# Mutations in a minibinder against ubiquinone biosynthesis O-methyltransferase

Target, the Actinomycetota enzyme or possibly one domain of it: MGQRLRILDVGMGQGTQALRLARAGHTVTGLESDPELLRAAREALSGEPAGIRERFRLIEGDGRETGVHFLPGSFDVVLCHGVLMYVDEPDAMLAGLARMLAPGGLLSLVVRNADALAMRPGLAGDWAGALAAFDADTCAGERGVPARADRLDTLTATLAGIAAPLQAWYGVRVFTETVPGDEGLPAAQELDRLLAAEDRAGRTDPYRRVASLLHLCGVRG

Starting binder, 63 residues: MSDRDRDRDRDRDDIDKIPPEIHEMIIDFEIFEALLRYYNDHRDDDDDDLEELFERYRRYLLR

The predicted pose of the binder on its target:
Amino acid sequence: MGQRLRILDVGMGQGTQALRLARAGHTVTGLESDPELLRAAREALSGEPAGIRERFRLIEGDGRETGVHFLPGSFDVVLCHGVLMYVDEPDAMLAGLARMLAPGGLLSLVVRNADALAMRPGLAGDWAGALAAFDADTCAGERGVPARADRLDTLTATLAGIAAPLQAWYGVRVFTETVPGDEGLPAAQELDRLLAAEDRAGRTDPYRRVASLLHLCGVRG
Amino acid sequence: MSDRDRDRDRDRDDIDKIPPEIHEMIIDFEIFEALLRYYNDHRDDDDDDLEELFERYRRYLLR
Repeated sequence: MGQRLRILDVGMGQGTQALRLARAGHTVTGLESDPELLRAAREALSGEPAGIRERFRLIEGDGRETGVHFLPGSFDVVLCHGVLMYVDEPDAMLAGLARMLAPGGLLSLVVRNADALAMRPGLAGDWAGALAAFDADTCAGERGVPARADRLDTLTATLAGIAAPLQAWYGVRVFTETVPGDEGLPAAQELDRLLAAEDRAGRTDPYRRVASLLHLCGVRG
Repeated sequence: MSDRDRDRDRDRDDIDKIPPEIHEMIIDFEIFEALLRYYNDHRDDDDDDLEELFERYRRYLLR
């Protein structure tokens, strides 16, 4: 049993990650503004034992306005996974998230990796698309909505500027970005190997530098 | 590591344990979402495959 932490999941979606952390014993607050995602999260929560439900709090709200909902320094960990790419003022949002952290607290970000945008078109033989992607800082997001892709160096500087300097970073989906659409579900033994290979690649240079997603961990001083 | 960071070393040790745990959670989530999307787009109408994928996903969600 690890240390029990106070965790804020900003843009929690339907709560899959937040509930996993609550099952691990953490106190988790989920912030989400989409009514359909909130309904799905409430349904998932209703299926949990009372002990887990007592550790989970769901709040309807905008991730750009965390100061409206919480006092500064209220959390040991703040998660912002797959949210920043849709935000007009990412530096302002990140500064707000950092203010929610207690000293020594962790800011966990997951973003689209701009340094990897050429990989998918290049491996698919779309050479014009690959060439265009080297200079791009946007990509297709959910349901066709444009999403910002970020660069490790840029976010490293931003995190330093908001007093939550980068402590560690990882790649996510190094190999599976290019999985062809004609492969079936892997056998159980191969799924475990796939997860282990992705975990290893995401921790290992140079493979993590071309992952489709970046996971960044900043620590407030 | 400087001596002035000794108190932060205790807090840092706790935080260092959290990033790997959170990273593993992110990997599980992103890979299973991608596999579920792939399966739904290319399903062969075999319900056993879908149930097996849900059971594997549920297993990792309960970790």

The site combines a largely hydrophobic strand surface (L5, L79, L106, Y170, V172, H215), helices bearing R20, L191, L195 and D199, and loops that include R173 and L185. The binder meets it with two helices, mainly the first.

Structures and outcomes alike are computed, so every verdict is a prediction rather than an assay result. Each mutant is built on, and compared with, the incumbent, the best design so far. Mutations always refer to the binder.

## I15K, E30D, E52M

Binder E30 rests against target V172, R173 and L213, while I15 and E52 only graze target G104 and A188. Relative to the incumbent, these mutations make the predicted interaction weaker. The mutant has no reliable docked structure, so contacts cannot explain the loss.

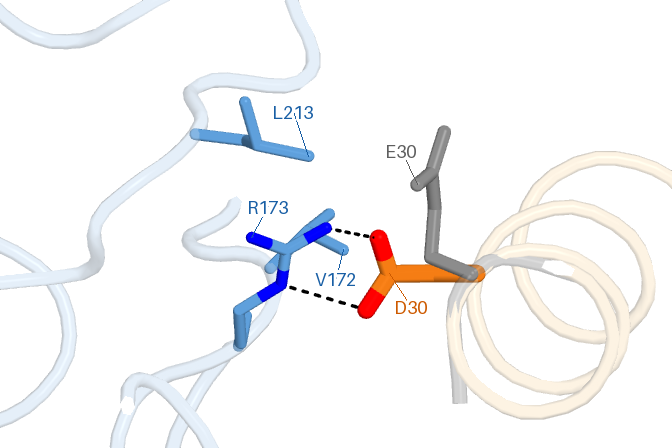
E30D beside target V172, R173 and L213, with the old side chain gray, the new one orange and target residues blue. Here and below, any dashes link polar atoms that lie close in one sampled model; a bond that most other predictions lack is treated as absent in the text.

## H23N, L53I, Y57T

Binder H23 lies against target Y170 and hydrogen-bonds to H215. Binder L53 touches target L185, and Y57 has no stable contact. The predicted outcome is a loss of binding. The model cannot place this mutant confidently either. Losing the histidine ring is one possible cause among three.

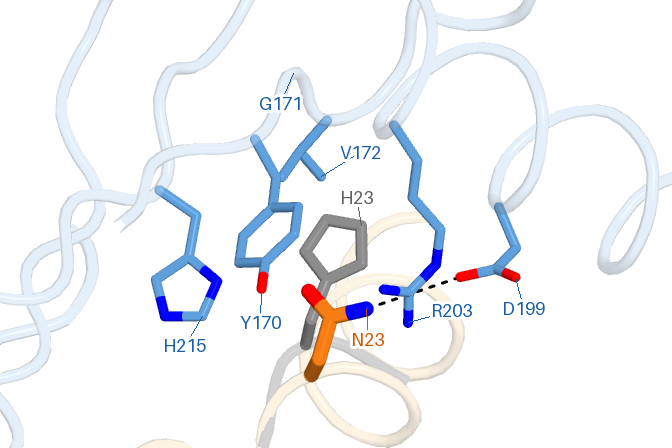
H23N near target Y170 and H215.

## P19V

Binder P19, in helix 1, sits on target L106 and C217. From what the model says, P19V likely enhances binding greatly, and it becomes the incumbent. Valine keeps both contacts and adds target Y170, while binder I18 gains target H26 and V77. Valine probably fits this hydrophobic patch better, and its backbone NH, which proline lacks, may steady the helix.

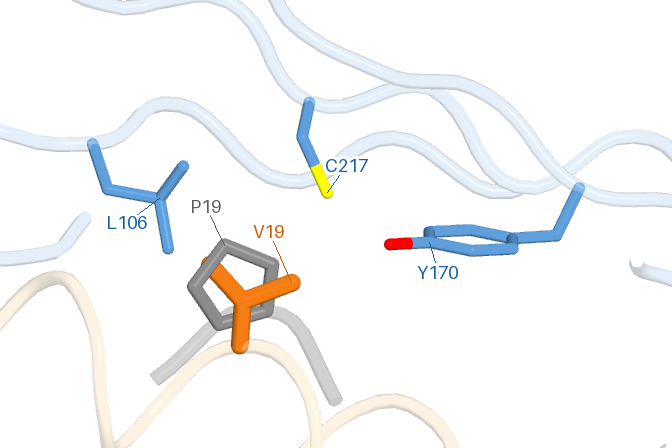
P19V with target L106, Y170 and C217.

## D14Y

Binder D14 touches target Q3 and L5. Should the binder carry D14Y, its affinity is expected to hold steady, so the incumbent stays. Tyrosine keeps L5, trades Q3 for D76 and hydrogen-bonds to the target backbone at D76 and G104. These bonds may merely replace bonds to water.

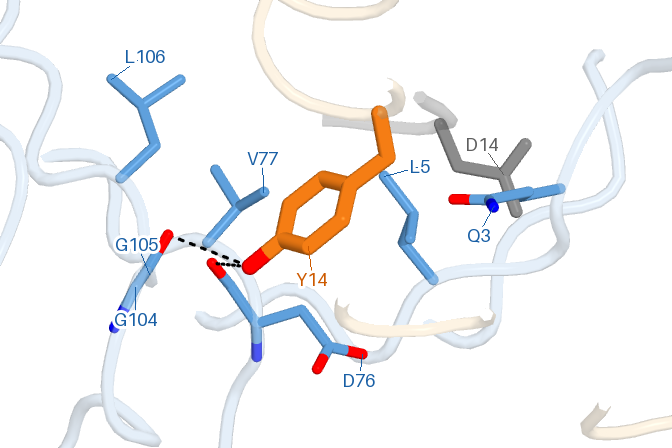
D14Y among target L5, D76 and G104.

## F29D, A34V, L35F

In helix 1, F29 contacts target T16 and Q17, A34 skims target R173, and L35 meets target L185 and P186. Given these mutations, the binder is predicted to bind better, and all three are carried forward.

Binder D29 hydrogen-bonds to target Q17, V34 reaches target T178 and V179, and F35 adds target V179 and L191. Binder E30 also gains a salt bridge to target R173. Fuller hydrophobic packing against the loop may explain the gain, though no mutation is isolated.

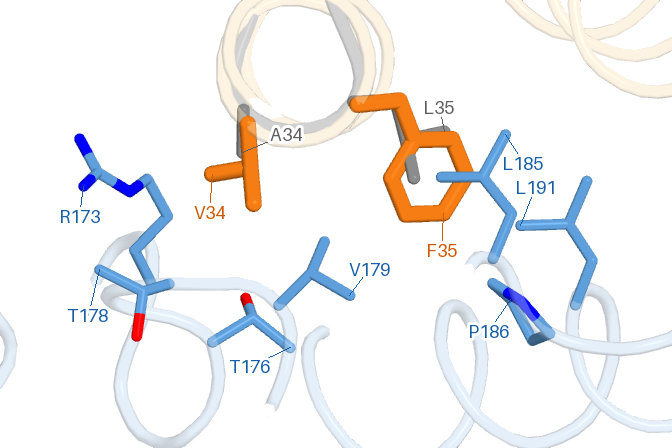
L35F and A34V against target T178, V179, L185, P186 and L191.

## V19N, I27E, F54I

Binder V19 lies on target L106 and Y170, I27 on target D199, and F54 on target L185. Here is what the mutations do in the model: they lower affinity. Binder N19 lacks the Y170 contact, I54 lets go of the target, and E27 sits near target E198 and D199. Repulsion between acids and a polar amide on a hydrophobic patch are both plausible costs.

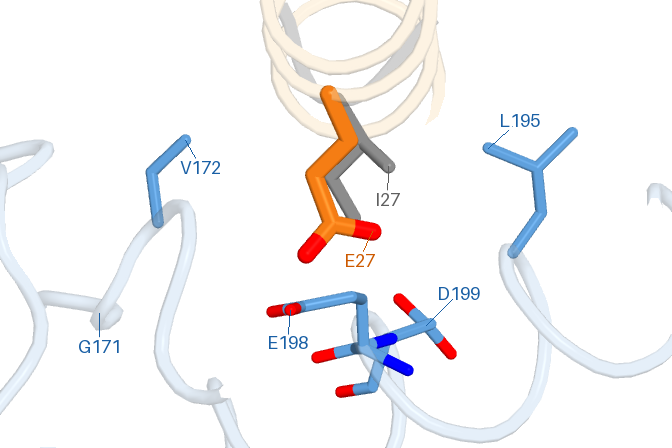
I27E near target E198 and D199.

## I22V, E24D, F35L

Binder I22 contacts target L79, E24 brushes target R20, and F35 spans target V179, L185, P186 and L191. Relative to the incumbent, the modelled interaction is weaker. Binder V22 keeps its contact, but L35 loses V179 and L191, and D24 approaches the like charge of target D199. Thinner packing and repulsion may both contribute.

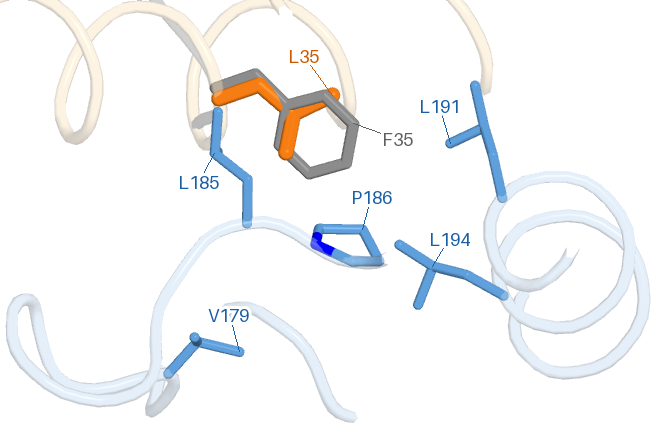
F35L with target V179, L185, P186 and L191.

## E30A, I31F, Y60K

Binder E30 forms a salt bridge with target R173, I31 nestles against target T176, L194 and L195, and Y60 hydrogen-bonds to target D192. The computed outcome is a loss of binding.

Binder A30 keeps only a backbone hydrogen bond to R173, although E33 takes up a salt bridge there, and K60 pairs with D192. Binder F31 reaches target L191 while F35 loses it, suggesting that the two rings crowd each other.

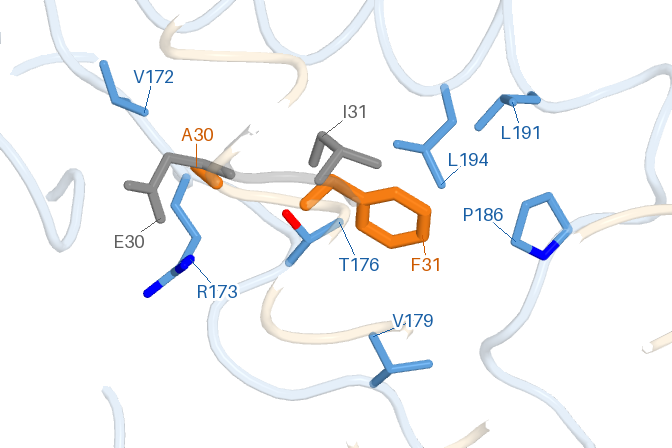
I31F and E30A near target R173, T176, L191 and L194.

## E30Q, I31D, L62N

Binder E30 and I31 start from the same contacts, and L62 lightly touches target T16 and R23. The model says this set likely diminishes binding severely. Binder Q30 retains its packing but only hydrogen-bonds to R173, D31 keeps just L195, and N62 makes no lasting contact. Binder V34 also leaves the target loop. A carboxylate among leucines is a likely cost, perhaps compounded by the lost salt bridge.

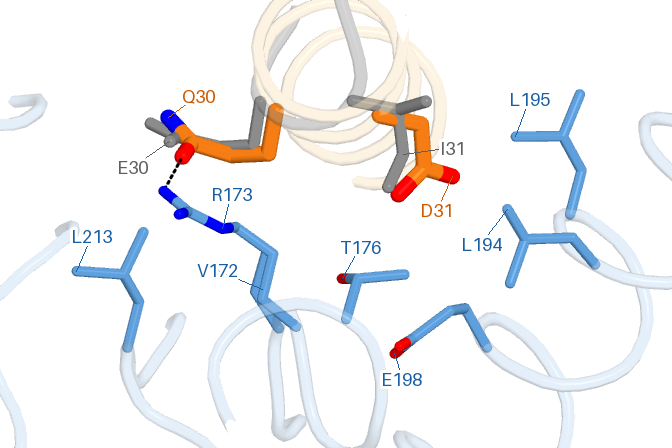
E30Q and I31D with target R173, L194 and L195.

## D14E, D28N, V34A

Binder D14 touches target Q3 and L5, D28 pairs with target R20, and V34 rests on target T178 and V179. Should the binder carry these mutations, its predicted affinity falls. Binder E14 keeps the same partners, but N28 loses the salt bridge and A34 hardly reaches the loop. The E30 bridge to target R173 goes too. Lost charge pairing and loop packing probably share the blame.

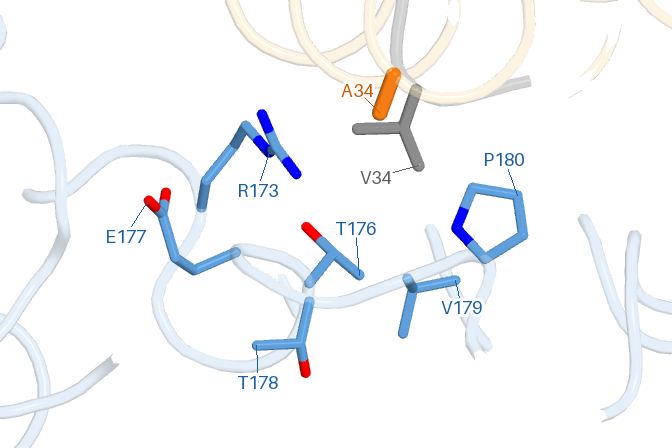
V34A beside target T178, V179 and P180.

## D14Y, Y57I, Y60K

Binder D14 touches target Q3 and L5. In helix 2, Y57 now lies along target L185, P186, A188 and L191, with hydrogen bonds to that stretch of backbone, and Y60 hydrogen-bonds to target D192. With these mutations, the model expects the binder to bind better, and this mutant becomes the incumbent.

Binder Y14 regains its bonds to the target backbone, I57 keeps hydrophobic contact without the tyrosine's hydrogen bonds, and K60 forms a salt bridge with D192. D14Y was neutral alone, which hints that helix 2 supplies the gain. Y60K also appeared in a weaker mutant, so its value remains uncertain.

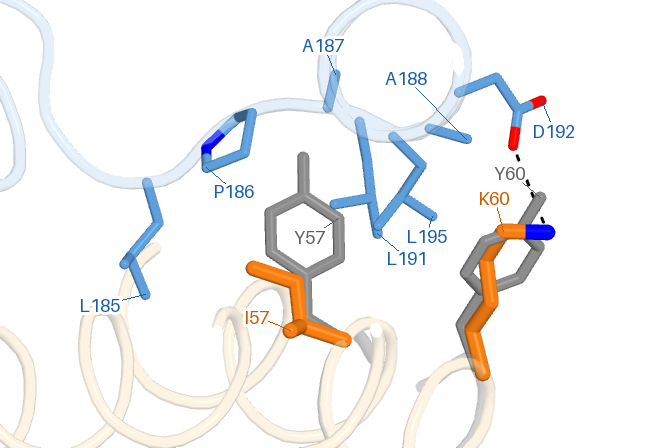
Y57I and Y60K with target L185, P186, L191 and D192.

## D9R, M25I, L53R

Binder D9 has no lasting contact, M25 lies against target Q17, R20 and L21, and L53 against target L185 and P186. In the model, these mutations leave affinity unchanged, and the incumbent stays. Binder R9 remains free, I25 keeps the same partners, and R53 hydrogen-bonds to the L185 backbone. Isoleucine seems an adequate hydrophobic substitute for methionine here.

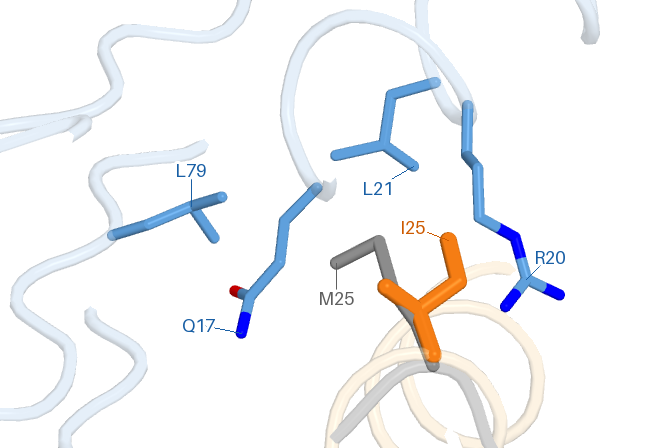
M25I against target Q17, R20 and L21.

## D3Y, D9R, I26V

Binder D3 and D9 make no regular contact, while I26 meets target H81, V110, V172 and H215. Relative to the incumbent, the predicted interaction is neither stronger nor weaker, so nothing is kept. Binder Y3 and R9 stay off the target. Binder V26 loses both histidines but holds both valines, which may be the contacts that matter more.

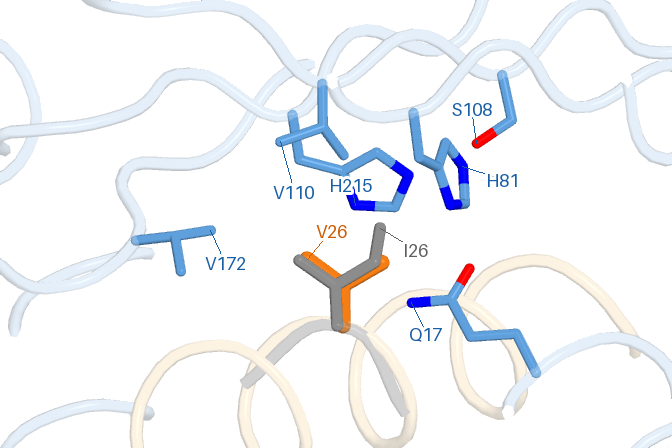
I26V among target H81, V110, V172 and H215.

## I18M, F35M, L53M

Binder I18 touches target L5 and H26, F35 spans target V179, L185, P186 and L191, and L53 shares L185 and P186. The predicted outcome is no real change in binding, and the incumbent stands. Binder M18 keeps its partners, M35 loses only L191, and M53 holds L185. Methionine's reach to V179, which leucine lacked at position 35, may let it replace the ring.

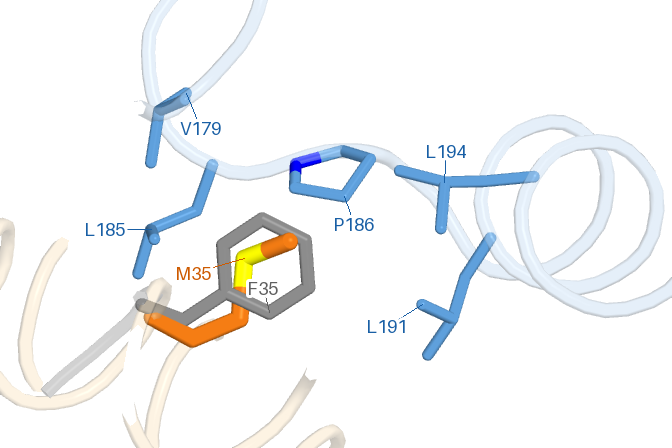
F35M with target V179, L185 and P186.

## D11E, I18M, H23R

Binder D11 is clear of the target, I18 touches target L5 and H26, and H23 meets target Y170 and H215. From what the model says, this set likely diminishes binding. Binder E11 stays free and M18 keeps only L5. Binder R23 exchanges H215 for a salt bridge with target D199, close to the positive R203. Since I18M was tolerated earlier, H23R is the likeliest cause.

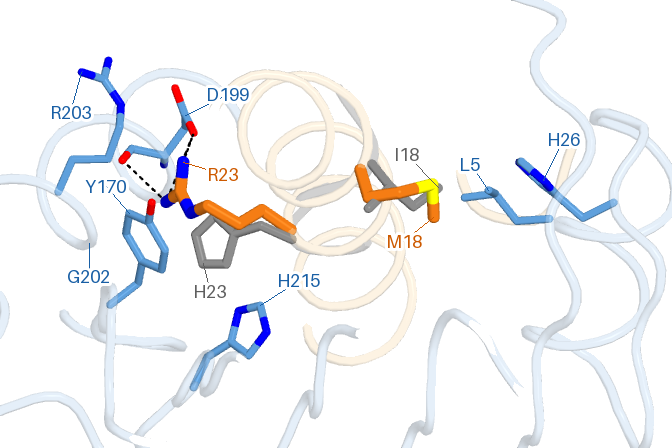
H23R and I18M with target L5, Y170, D199, R203 and H215.

## E21Q, D28E, L50M

Binder E21 grazes target H26, D28 pairs with target R20, and L50 touches target L185. With these mutations, computed affinity holds steady, and the incumbent is retained. Each new residue keeps its predecessor's contact, suggesting that either acid can serve R20.

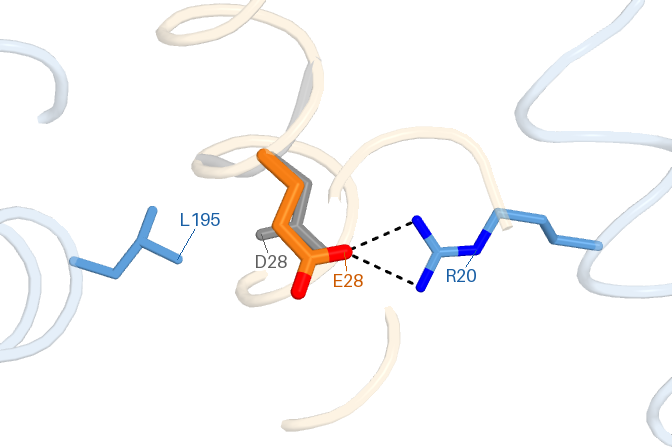
D28E beside target R20 and L195.

## Y14K, F35G, L53F

Binder Y14 contacts target L5 and D76 and hydrogen-bonds to the target backbone, while F35 and L53 cover the loop around target L185. Given these mutations, the binder is predicted to bind far worse. Binder K14 retains only L5, G35 scarcely reaches L185, and F53 touches L185 and L191. Glycine probably both empties the hydrophobic contact and loosens helix 1, though its effect is not isolated.

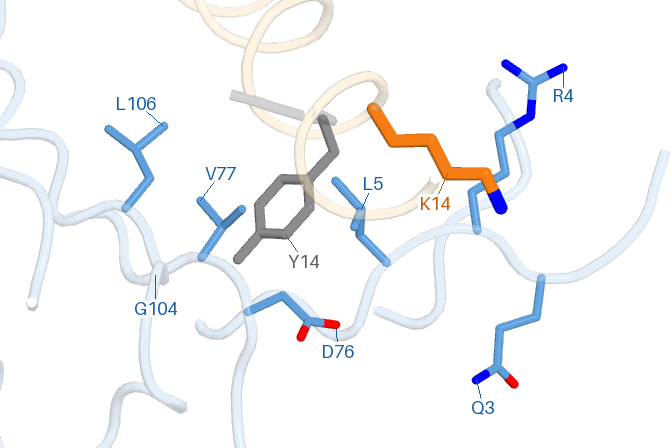
Y14K near target L5, D76 and G104.

## I22N, F54Y, R63K

Binder I22 rests on target L79, F54 on target L185, and the terminal R63 on target R20, with a backbone hydrogen bond to target R23. In the model, these mutations lower affinity sharply. Binder N22 hydrogen-bonds to target S108 and H215 instead of packing, Y54 disengages, and K63 just skims R23. The new bonds probably cannot repay the cost of burying an amide in place of isoleucine.

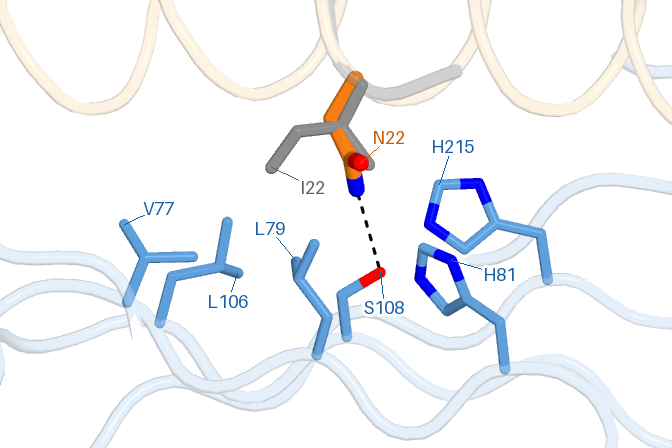
I22N among target L79, S108 and H215.

## Final design

The best design carries D14Y, P19V, F29D, A34V, L35F, Y57I and Y60K. It has a confidently modelled interface and is predicted to bind far better than the start.

Final sequence: MSDRDRDRDRDRDYIDKIVPEIHEMIIDDEIFEVFLRYYNDHRDDDDDDLEELFERIRRKLLR

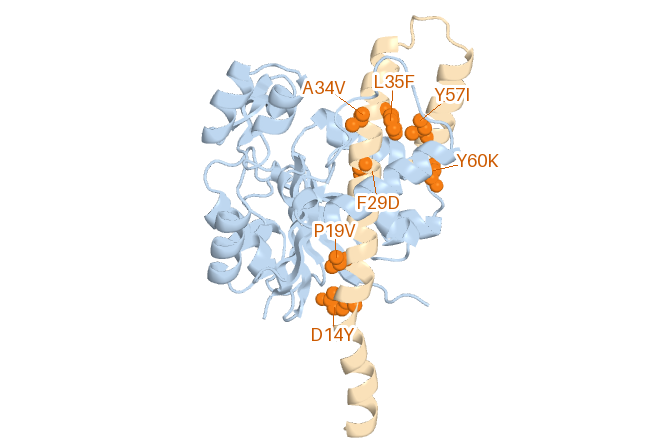
The final complex, with the target pale blue, the binder pale orange and side chains that differ from the start as orange spheres.

## What this target wants

The predictions favor hydrophobic side chains along helix 1. Valine at binder position 19, on target L106 and Y170, is the one gain traced to a single mutation. Other preferences are inferred from combinations: isoleucine at 22 and 31, isoleucine or valine at 26, valine at 34, and phenylalanine or methionine at 35. In helix 2, F54 and I57 help cover target L185.

The favored polar partners are histidine at 23 for target H215, acids at 28 and 30 for target R20 and R173, and possibly lysine at 60 for target D192. Binder positions 3, 9 and 53 appear tolerant.

The predictions argue against polar residues at 19, 22 and 31, small ones at 34 and 35, and acids close to target E198 and D199. A new hydrogen bond or salt bridge does not by itself ensure better predicted binding.